Researcher: The target is an SRPBCC domain-containing protein from Hypocreales.

Target sequence: MGKPITVSAQVEIRAPPAEVRSVFLDFARYKDWQQGWDIQSIDAGNRQPSELKSGDRLKVSMHGMVFRPNVAENSTDRFTWEGSLYGILVGKHQFHFSPSQENPGGTTFIQTEDFTGLLTVLYRPWSKKEQPMENWDEFNAALKEEAEKLPSRA

Starting binder sequence: MKFEFRSEEEREAFERLMALLIELFREARRTGGDPAPLADIGFARYALYFLIPAEEVDEIFDEAERA

In silico complex, binder last:
Amino acid sequence: MGKPITVSAQVEIRAPPAEVRSVFLDFARYKDWQQGWDIQSIDAGNRQPSELKSGDRLKVSMHGMVFRPNVAENSTDRFTWEGSLYGILVGKHQFHFSPSQENPGGTTFIQTEDFTGLLTVLYRPWSKKEQPMENWDEFNAALKEEAEKLPSRA
Amino acid sequence: MKFEFRSEEEREAFERLMALLIELFREARRTGGDPAPLADIGFARYALYFLIPAEEVDEIFDEAERA
Repeated sequence: MGKPITVSAQVEIRAPPAEVRSVFLDFARYKDWQQGWDIQSIDAGNRQPSELKSGDRLKVSMHGMVFRPNVAENSTDRFTWEGSLYGILVGKHQFHFSPSQENPGGTTFIQTEDFTGLLTVLYRPWSKKEQPMENWDEFNAALKEEAEKLPSRA
Repeated sequence: MKFEFRSEEEREAFERLMALLIELFREARRTGGDPAPLADIGFARYALYFLIPAEEVDEIFDEAERA
């Protein structure tokens, strides 16, 4: 059995966690501020993204790679989805909207993915992962810029 | 540059896995539709880029498309 593999990227955003979460969940506006990511709900009826719940299905495109994970968690401080290939390779992708310790009133936005399942035995830690981590860093930087433009409400 | 297997058993498991992924990808291509959640080949491609060298991932999926 392979060991769990975790990858992570984060950015400091000078906007409150609730505002960052609101920008992140406004999937319909993604084309206005970033490129490469598209997220759609595909079976949640009329639920808004803030109302997505465990089991709701998404269609995610990341730089042309399309997959259909299920929402695993949608709370005030976390949004999580899970993708799978027959359970032999599973990815739990979490987005954290954490109060910033570095910038009071701001957010530490963290995205992580935990890979589990038998296929993780193939993992080569010395291999370069430049492209997928650059894609995450690019999204994080764009989210930061978009969220920091918005006036906060008192 | 190719990665080195740690044992003959690891090589054989990898080859069997590649054969399975190729067959699953061919089936998804034949149907023209989106895979079922448990058979999400798109997720597998995405995830493999985090696990093994990119040229190996590309080789898996290029082989699947040639059939």

All structures and binding effects here are predictions from modelled interfaces, not measurements.

What does A39G do in the binder's second helix?

Modeller: It is predicted to be tolerated, with no real change. Ala39 rests against the target's Tyr86, whereas glycine only grazes Ser84, Leu85 and Tyr86. The methyl group seems dispensable, and the starting binder remains the best design so far.

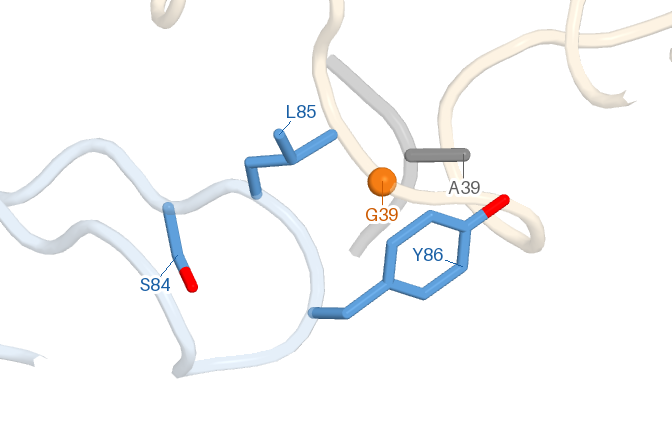
A39G beside the target's Ser84, Leu85 and Tyr86, with the old side chain gray, the new one orange and target residues blue. Here and below, any dashes link polar atoms that lie close in one sampled model; the text counts only contacts that most of the models share.

Researcher: What about E10F, in the first helix?

Modeller: Predicted binding is about the same. Glu10 has no consistent contact, while phenylalanine reaches the target's Val121 and Leu122. The binder's Glu56 also gains a salt bridge to target Arg124. These additions bring no clear benefit, so the substitution is not kept.

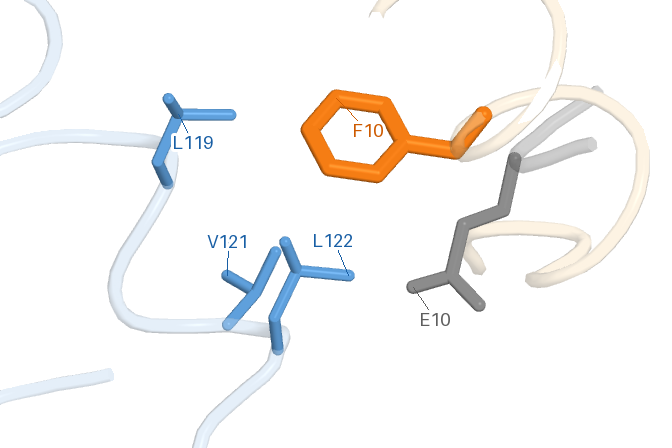
E10F near the target's Leu119, Val121 and Leu122, with the old binder overlaid on the new pose.

Researcher: And Y46S, in the second helix?

Modeller: That is predicted to be neutral, and is left behind. Tyr46 lies against the target's Met62, Met65, Phe67 and Glu113, and hydrogen-bonds to Glu113. Serine retains only Met65. The contacts don't explain why losing so much costs so little.

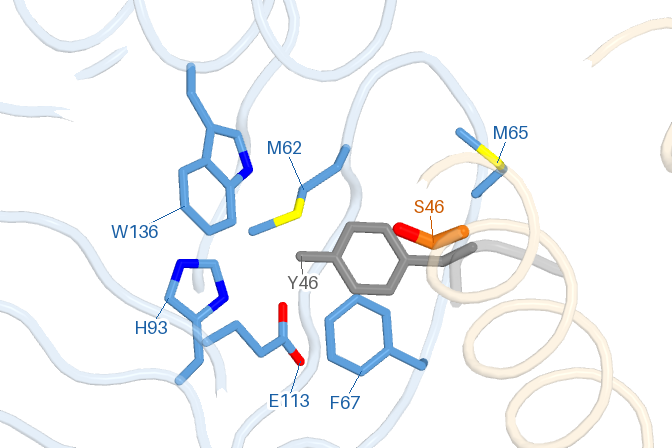
Y46S with the target's Met62, Met65, Phe67, His93, Glu113 and Trp136.

Researcher: How does F50L fare, further along that helix?

Modeller: It is predicted to be tolerated, without displacing the starting design. Phe50 sits among the target's Val7, Phe115, Pro132, Met133 and Trp136. Leucine keeps Phe115 and Pro132, and the salt bridge from binder Glu56 to target Arg124 appears again. A smaller hydrophobic group may be enough for this patch.

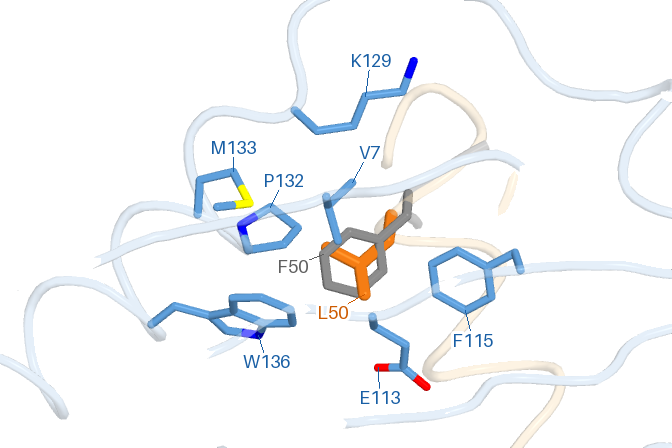
F50L with the target's Val7, Glu113, Phe115, Lys129, Pro132, Met133 and Trp136.

Researcher: What happens with A44Q, midway along the same helix?

Modeller: It gives a large predicted loss and is dropped. Ala44 sits against the target's Leu85, but with glutamine the complex cannot be placed reliably, so there are no new contacts to interpret. A long polar side chain may be hard to fit against that leucine.

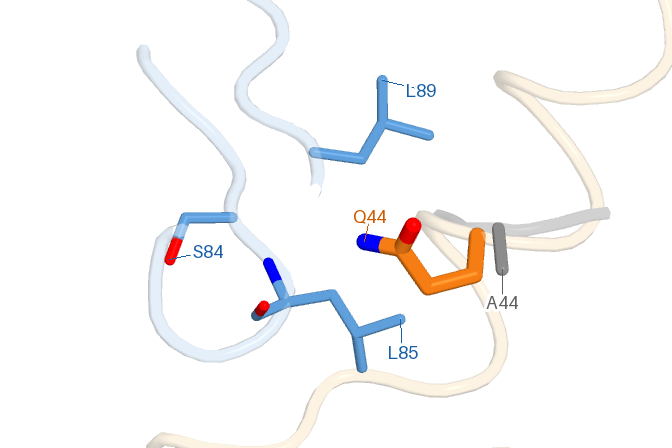
A44Q near the target's Ser84, Leu85 and Leu89.

Researcher: And D34M, in the loop before that helix?

Modeller: There is no appreciable predicted gain or loss, so the starting design stays. Asp34 forms a salt bridge with the target's Arg68, while uncharged methionine finds no lasting partner. The charge pair apparently contributes little, perhaps because water competes for it.

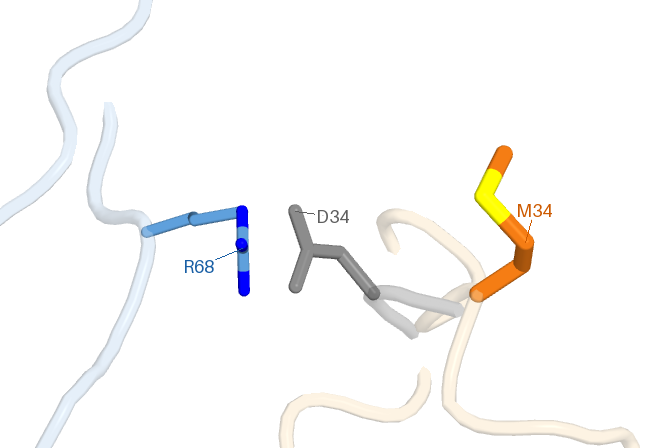
D34M beside the target's Arg68.

Researcher: What about F25K/A39G/R45Q together?

Modeller: This is a far better predicted binder and becomes the best design so far. Position 25, in the first helix, has no steady contact as either residue. Gly39 brushes the target's Leu85 and Tyr86, and Gln45, in the second helix, lightly meets Met65, where Arg45 had no regular partner.

Elsewhere, the binder's Arg6 gains a hydrogen bond to the target's Tyr123 backbone and a contact with Trp126. Binder Leu20 reaches target Leu85, while binder Phe14 leaves target Leu122. The binder may be seating itself differently. A39G was neutral alone, but no single substitution can be credited.

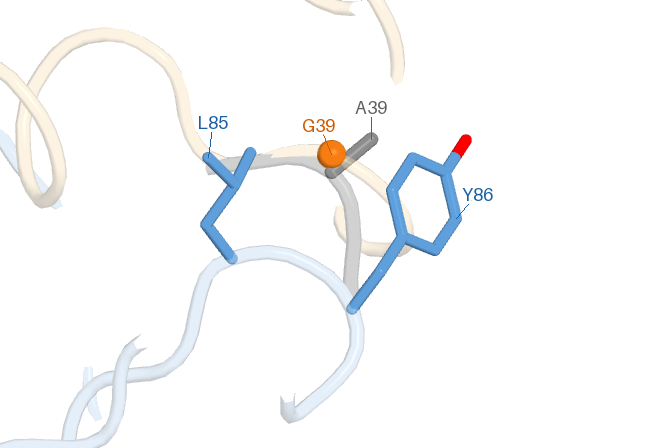
The A39G substitution of this design, beside the target's Leu85 and Tyr86.

Researcher: Building on that, what does L38R/L51F/P53D do?

Modeller: It is predicted to bind about equally well and is not carried forward. In the second helix, Arg38 turns a glancing contact with the target's Tyr86 into a closer one with a backbone hydrogen bond. Phe51 preserves leucine's contacts, including the backbone bond to target Arg124, and adds Leu89 and Thr120. In the following loop, Asp53 keeps target Ser127 and trades Arg124 for a hydrogen bond to the Lys128 backbone. Lost contacts at the binder's Leu48 and Ile52 may offset these additions.

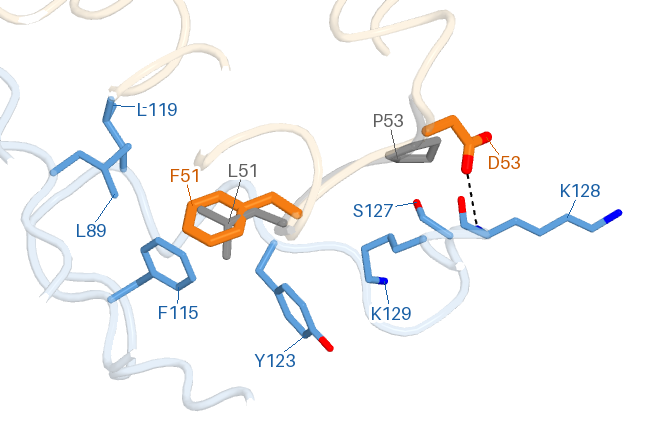
L51F and P53D with the target's Leu89, Phe115, Leu119, Tyr123, Ser127, Lys128 and Lys129.

Researcher: And F61M, in the third helix?

Modeller: F61M is predicted to be advantageous, making this the best design so far. Neither side chain has a steady target contact. However, the binder's Pro35 now meets target Arg68, its Asp40 hydrogen-bonds to Tyr86, and its Phe43 reaches Leu85, though its Leu48 loses Leu89. The effect is presumably indirect, with flexible methionine perhaps letting the helices settle differently.

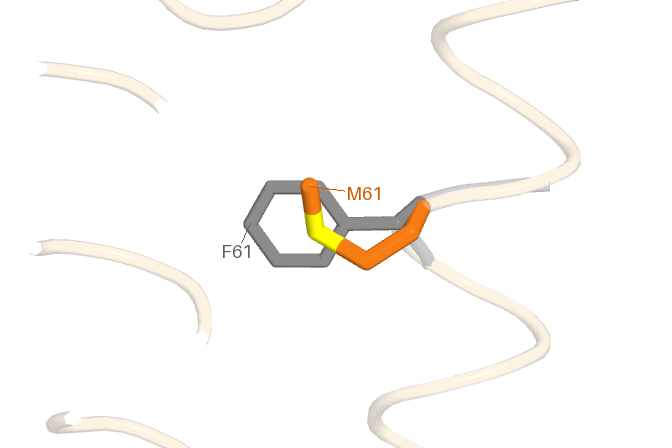
F61M, with no target residue close enough to be drawn.

Researcher: How does R6M/L20M/L51D compare?

Modeller: It is predicted to be severely damaging and is discarded. No dependable pose emerges. Previously, Arg6 in the opening loop hydrogen-bonded to the backbone of the target's Val121 and Tyr123, Leu20 in the first helix touched Leu85 and Tyr86, and Leu51 lay against Ile5, Leu89 and Tyr123. Methionine cannot make arginine's hydrogen bonds, and aspartate would bring charge into a hydrophobic site. Either could hurt, but the substitutions cannot be separated.

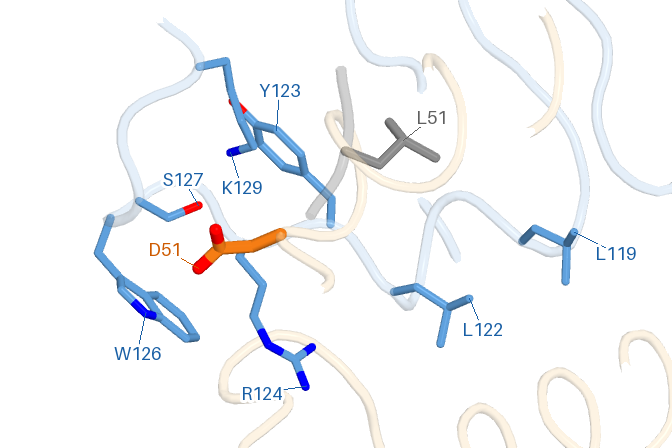
L51D overlaid on the earlier design's pose, with the target's Leu119, Leu122, Tyr123, Arg124, Trp126, Ser127 and Lys129.

Researcher: What about F43Y, in the second helix?

Modeller: That design is predicted to bind worse, so phenylalanine stays. Phe43 fits against the target's Phe67, Gly83, Ser84, Leu85, Leu89, Val90 and Gly91. Tyrosine hydrogen-bonds to Glu113 and the Gly91 backbone but loses Leu85, Leu89 and Val90. The new bonds apparently fail to repay the lost hydrophobic contact and the cost of burying a hydroxyl.

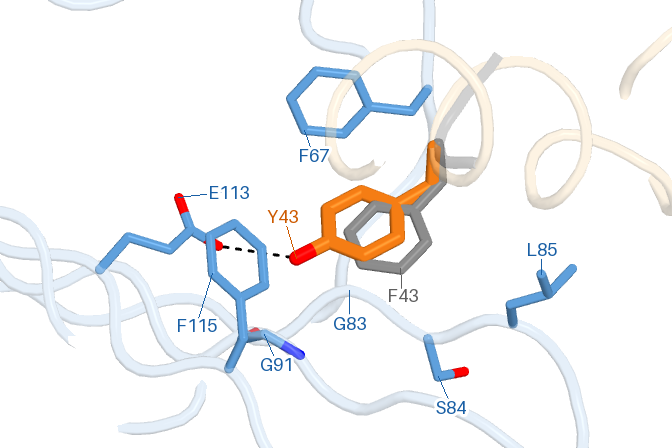
F43Y with the target's Phe67, Gly83, Ser84, Leu85, Gly91, Glu113 and Phe115.

Researcher: And A44E, next to it?

Modeller: The predicted loss is large, and alanine is retained. Glutamate still touches the target's Leu85, but the binder's Leu20 and Leu24 both lose target Tyr86, despite a new backbone bond to it from binder Leu38. As with glutamine, a long polar group seems ill suited to this close hydrophobic contact.

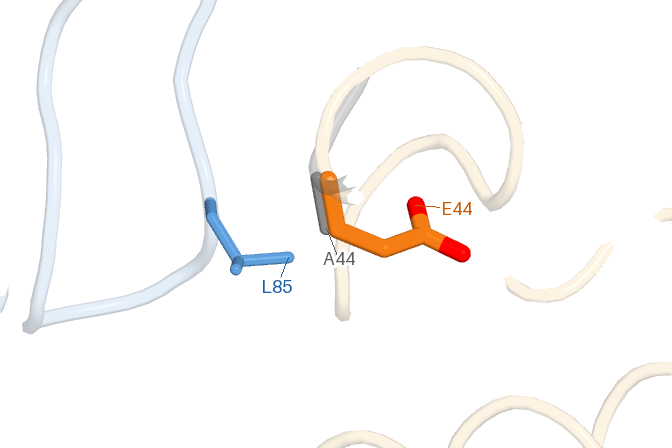
A44E against the target's Leu85.

Researcher: What does Q45D do?

Modeller: It makes a much poorer predicted binder and is rejected. Gln45 rests on the target's Met65, which the shorter aspartate hardly reaches. Contacts shift elsewhere too, with the binder's Arg6, Arg16 and Leu24 losing target Trp126, Leu118 and Tyr86, respectively. Aspartate's charge and weak preference for helices could both contribute.

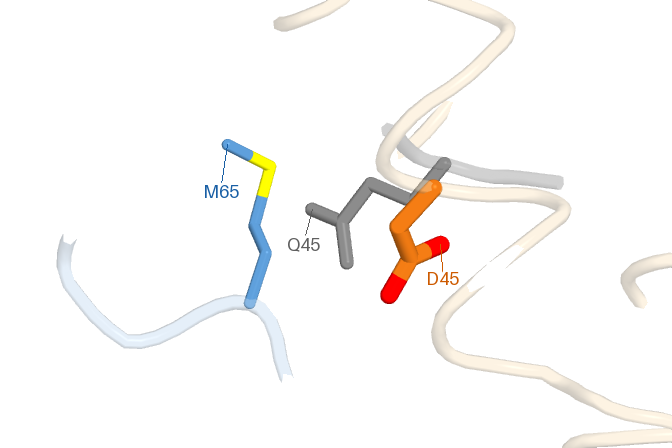
Q45D beside the target's Met65.

Researcher: And G39R?

Modeller: It is predicted to be tolerated, with no gain, so glycine stays. Gly39 skims the target's Val66 and Phe67. Arginine lies against Val66 and Arg68, but brings its positive charge near Lys59 and Arg68. Added contact and repulsion may roughly cancel.

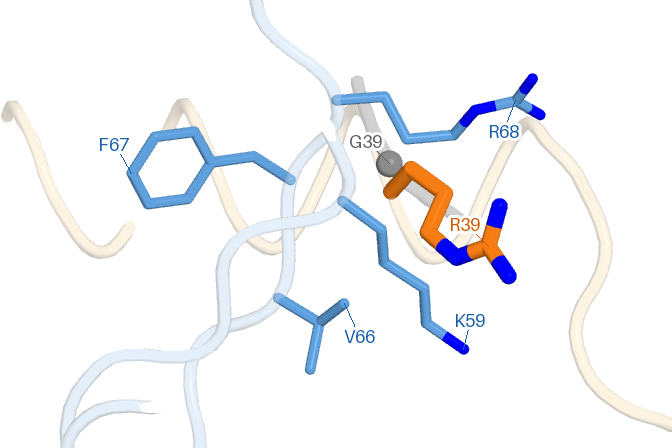
G39R with the target's Lys59, Val66, Phe67 and Arg68.

Researcher: How about F43Q?

Modeller: This substitution is predicted to be damaging and is not kept. Of phenylalanine's broad contact with the target, glutamine retains only Gly83 and Leu85. The binder's Ala44, Phe50 and Leu51 also lose contacts. Together with the tyrosine result, this suggests that the site prefers a wholly nonpolar ring.

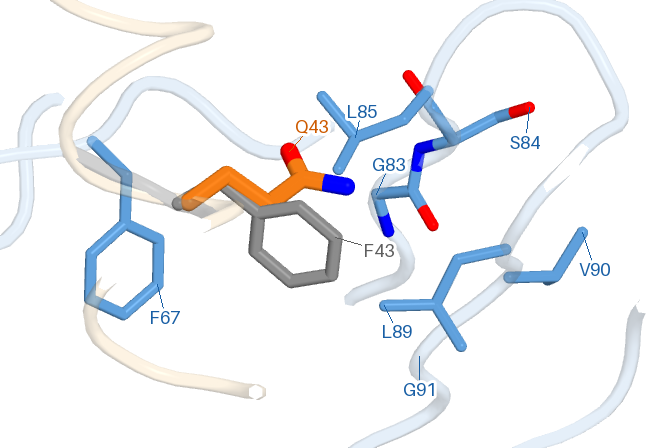
F43Q with the target's Phe67, Gly83, Ser84, Leu85, Leu89, Val90 and Gly91.

Researcher: What comes of Y46W/A47L/I52T?

Modeller: A large predicted loss, which leaves the best design so far unchanged. Trp46 keeps tyrosine's neighbours and adds the target's His93, but lacks the hydrogen bond to Glu113. Leu47 meets target Leu89 and Phe115, as alanine did, with more bulk. In the loop, Thr52 loosens isoleucine's hold on target Leu122 and Arg124. Since serine at 46 was tolerated earlier, crowding or the weaker loop contact seems likelier than the missing bond, though no cause is isolated.

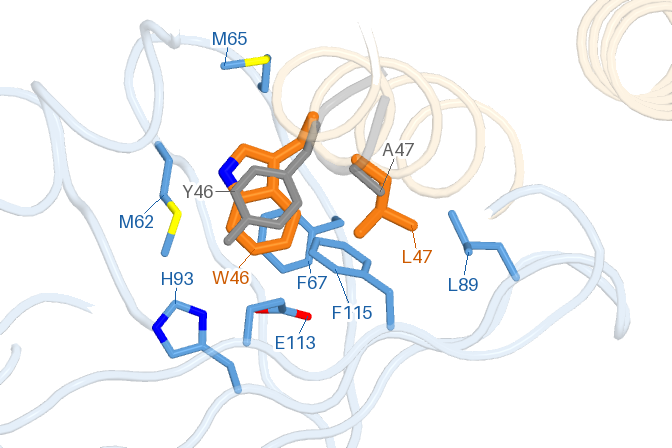
Y46W and A47L with the target's Met62, Met65, Phe67, Leu89, His93, Glu113 and Phe115.

Researcher: And R6W/A44V/F50R?

Modeller: The combination is predicted to bind worse and is set aside. Trp6 loses arginine's hydrogen bonds and makes no stable target contact. Val44 still touches the target's Leu85. Arg50 keeps target Phe115, Met133 and Trp136, but loses Val7 and Pro132 and puts a charge in a hydrophobic patch. Any of the three could contribute.

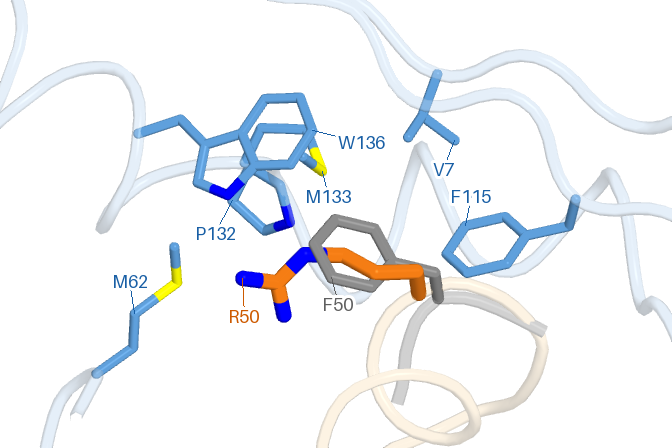
The F50R substitution with the target's Val7, Met62, Phe115, Pro132, Met133 and Trp136.

Researcher: What about P37I, early in the second helix?

Modeller: It gives a predicted gain and is kept. Pro37 has no persistent contact in the best design so far, and isoleucine only brushes the target's Tyr86. A few contacts disappear, including binder Pro35 with target Arg68 and binder Phe43 with target Leu89. The contacts don't explain the gain, though replacing proline may relax the local backbone.

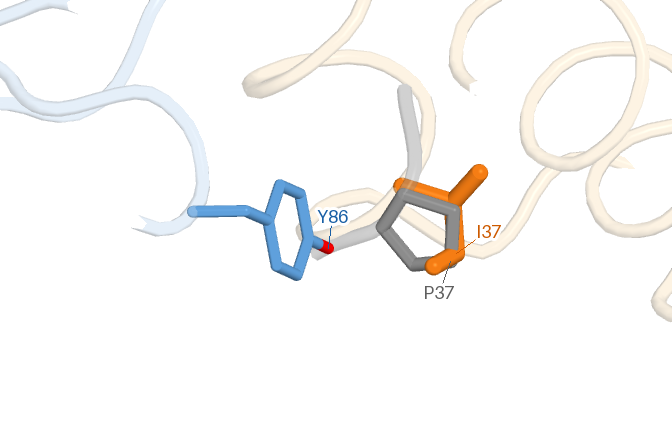
P37I near the target's Tyr86.

Researcher: Which design is best overall?

Modeller: The one carrying F25K/P37I/A39G/R45Q/F61M. It is a far better predicted binder than the start, with a confidently modelled interface.

Final binder sequence: MKFEFRSEEEREAFERLMALLIELKREARRTGGDPAILGDIGFAQYALYFLIPAEEVDEIMDEAERA

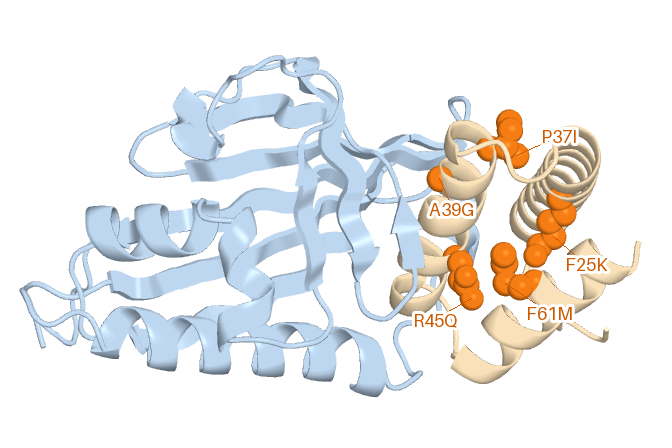
The whole final complex, with the target pale blue, the binder pale orange and side chains that differ from the start as orange spheres.

Researcher: What does this target want from a binder?

Modeller: The predictions favor a largely hydrophobic second helix, with phenylalanine at binder position 43 against the target's Phe67 and its Gly83 to Gly91 stretch. They favor small alanine at 44 against target Leu85, and glutamine over aspartate at 45 beside Met65. Tyr46 and Phe50 cover much of the site, yet each tolerated a smaller replacement in the starting design.

Evidence from combined substitutions is less certain, but supports keeping binder Ala47 small, positions 20, 50, 51 and 52 hydrophobic, and Arg6 bonded to the target's backbone at Val121 and Tyr123. Position 39 is permissive. The predicted gains come from residues with little direct contact, including Ile37 and Met61, so positions around and behind the interface deserve attention. Above all, the predictions favor avoiding polar groups at 43, long polar or charged side chains at 44, and aspartate at 45.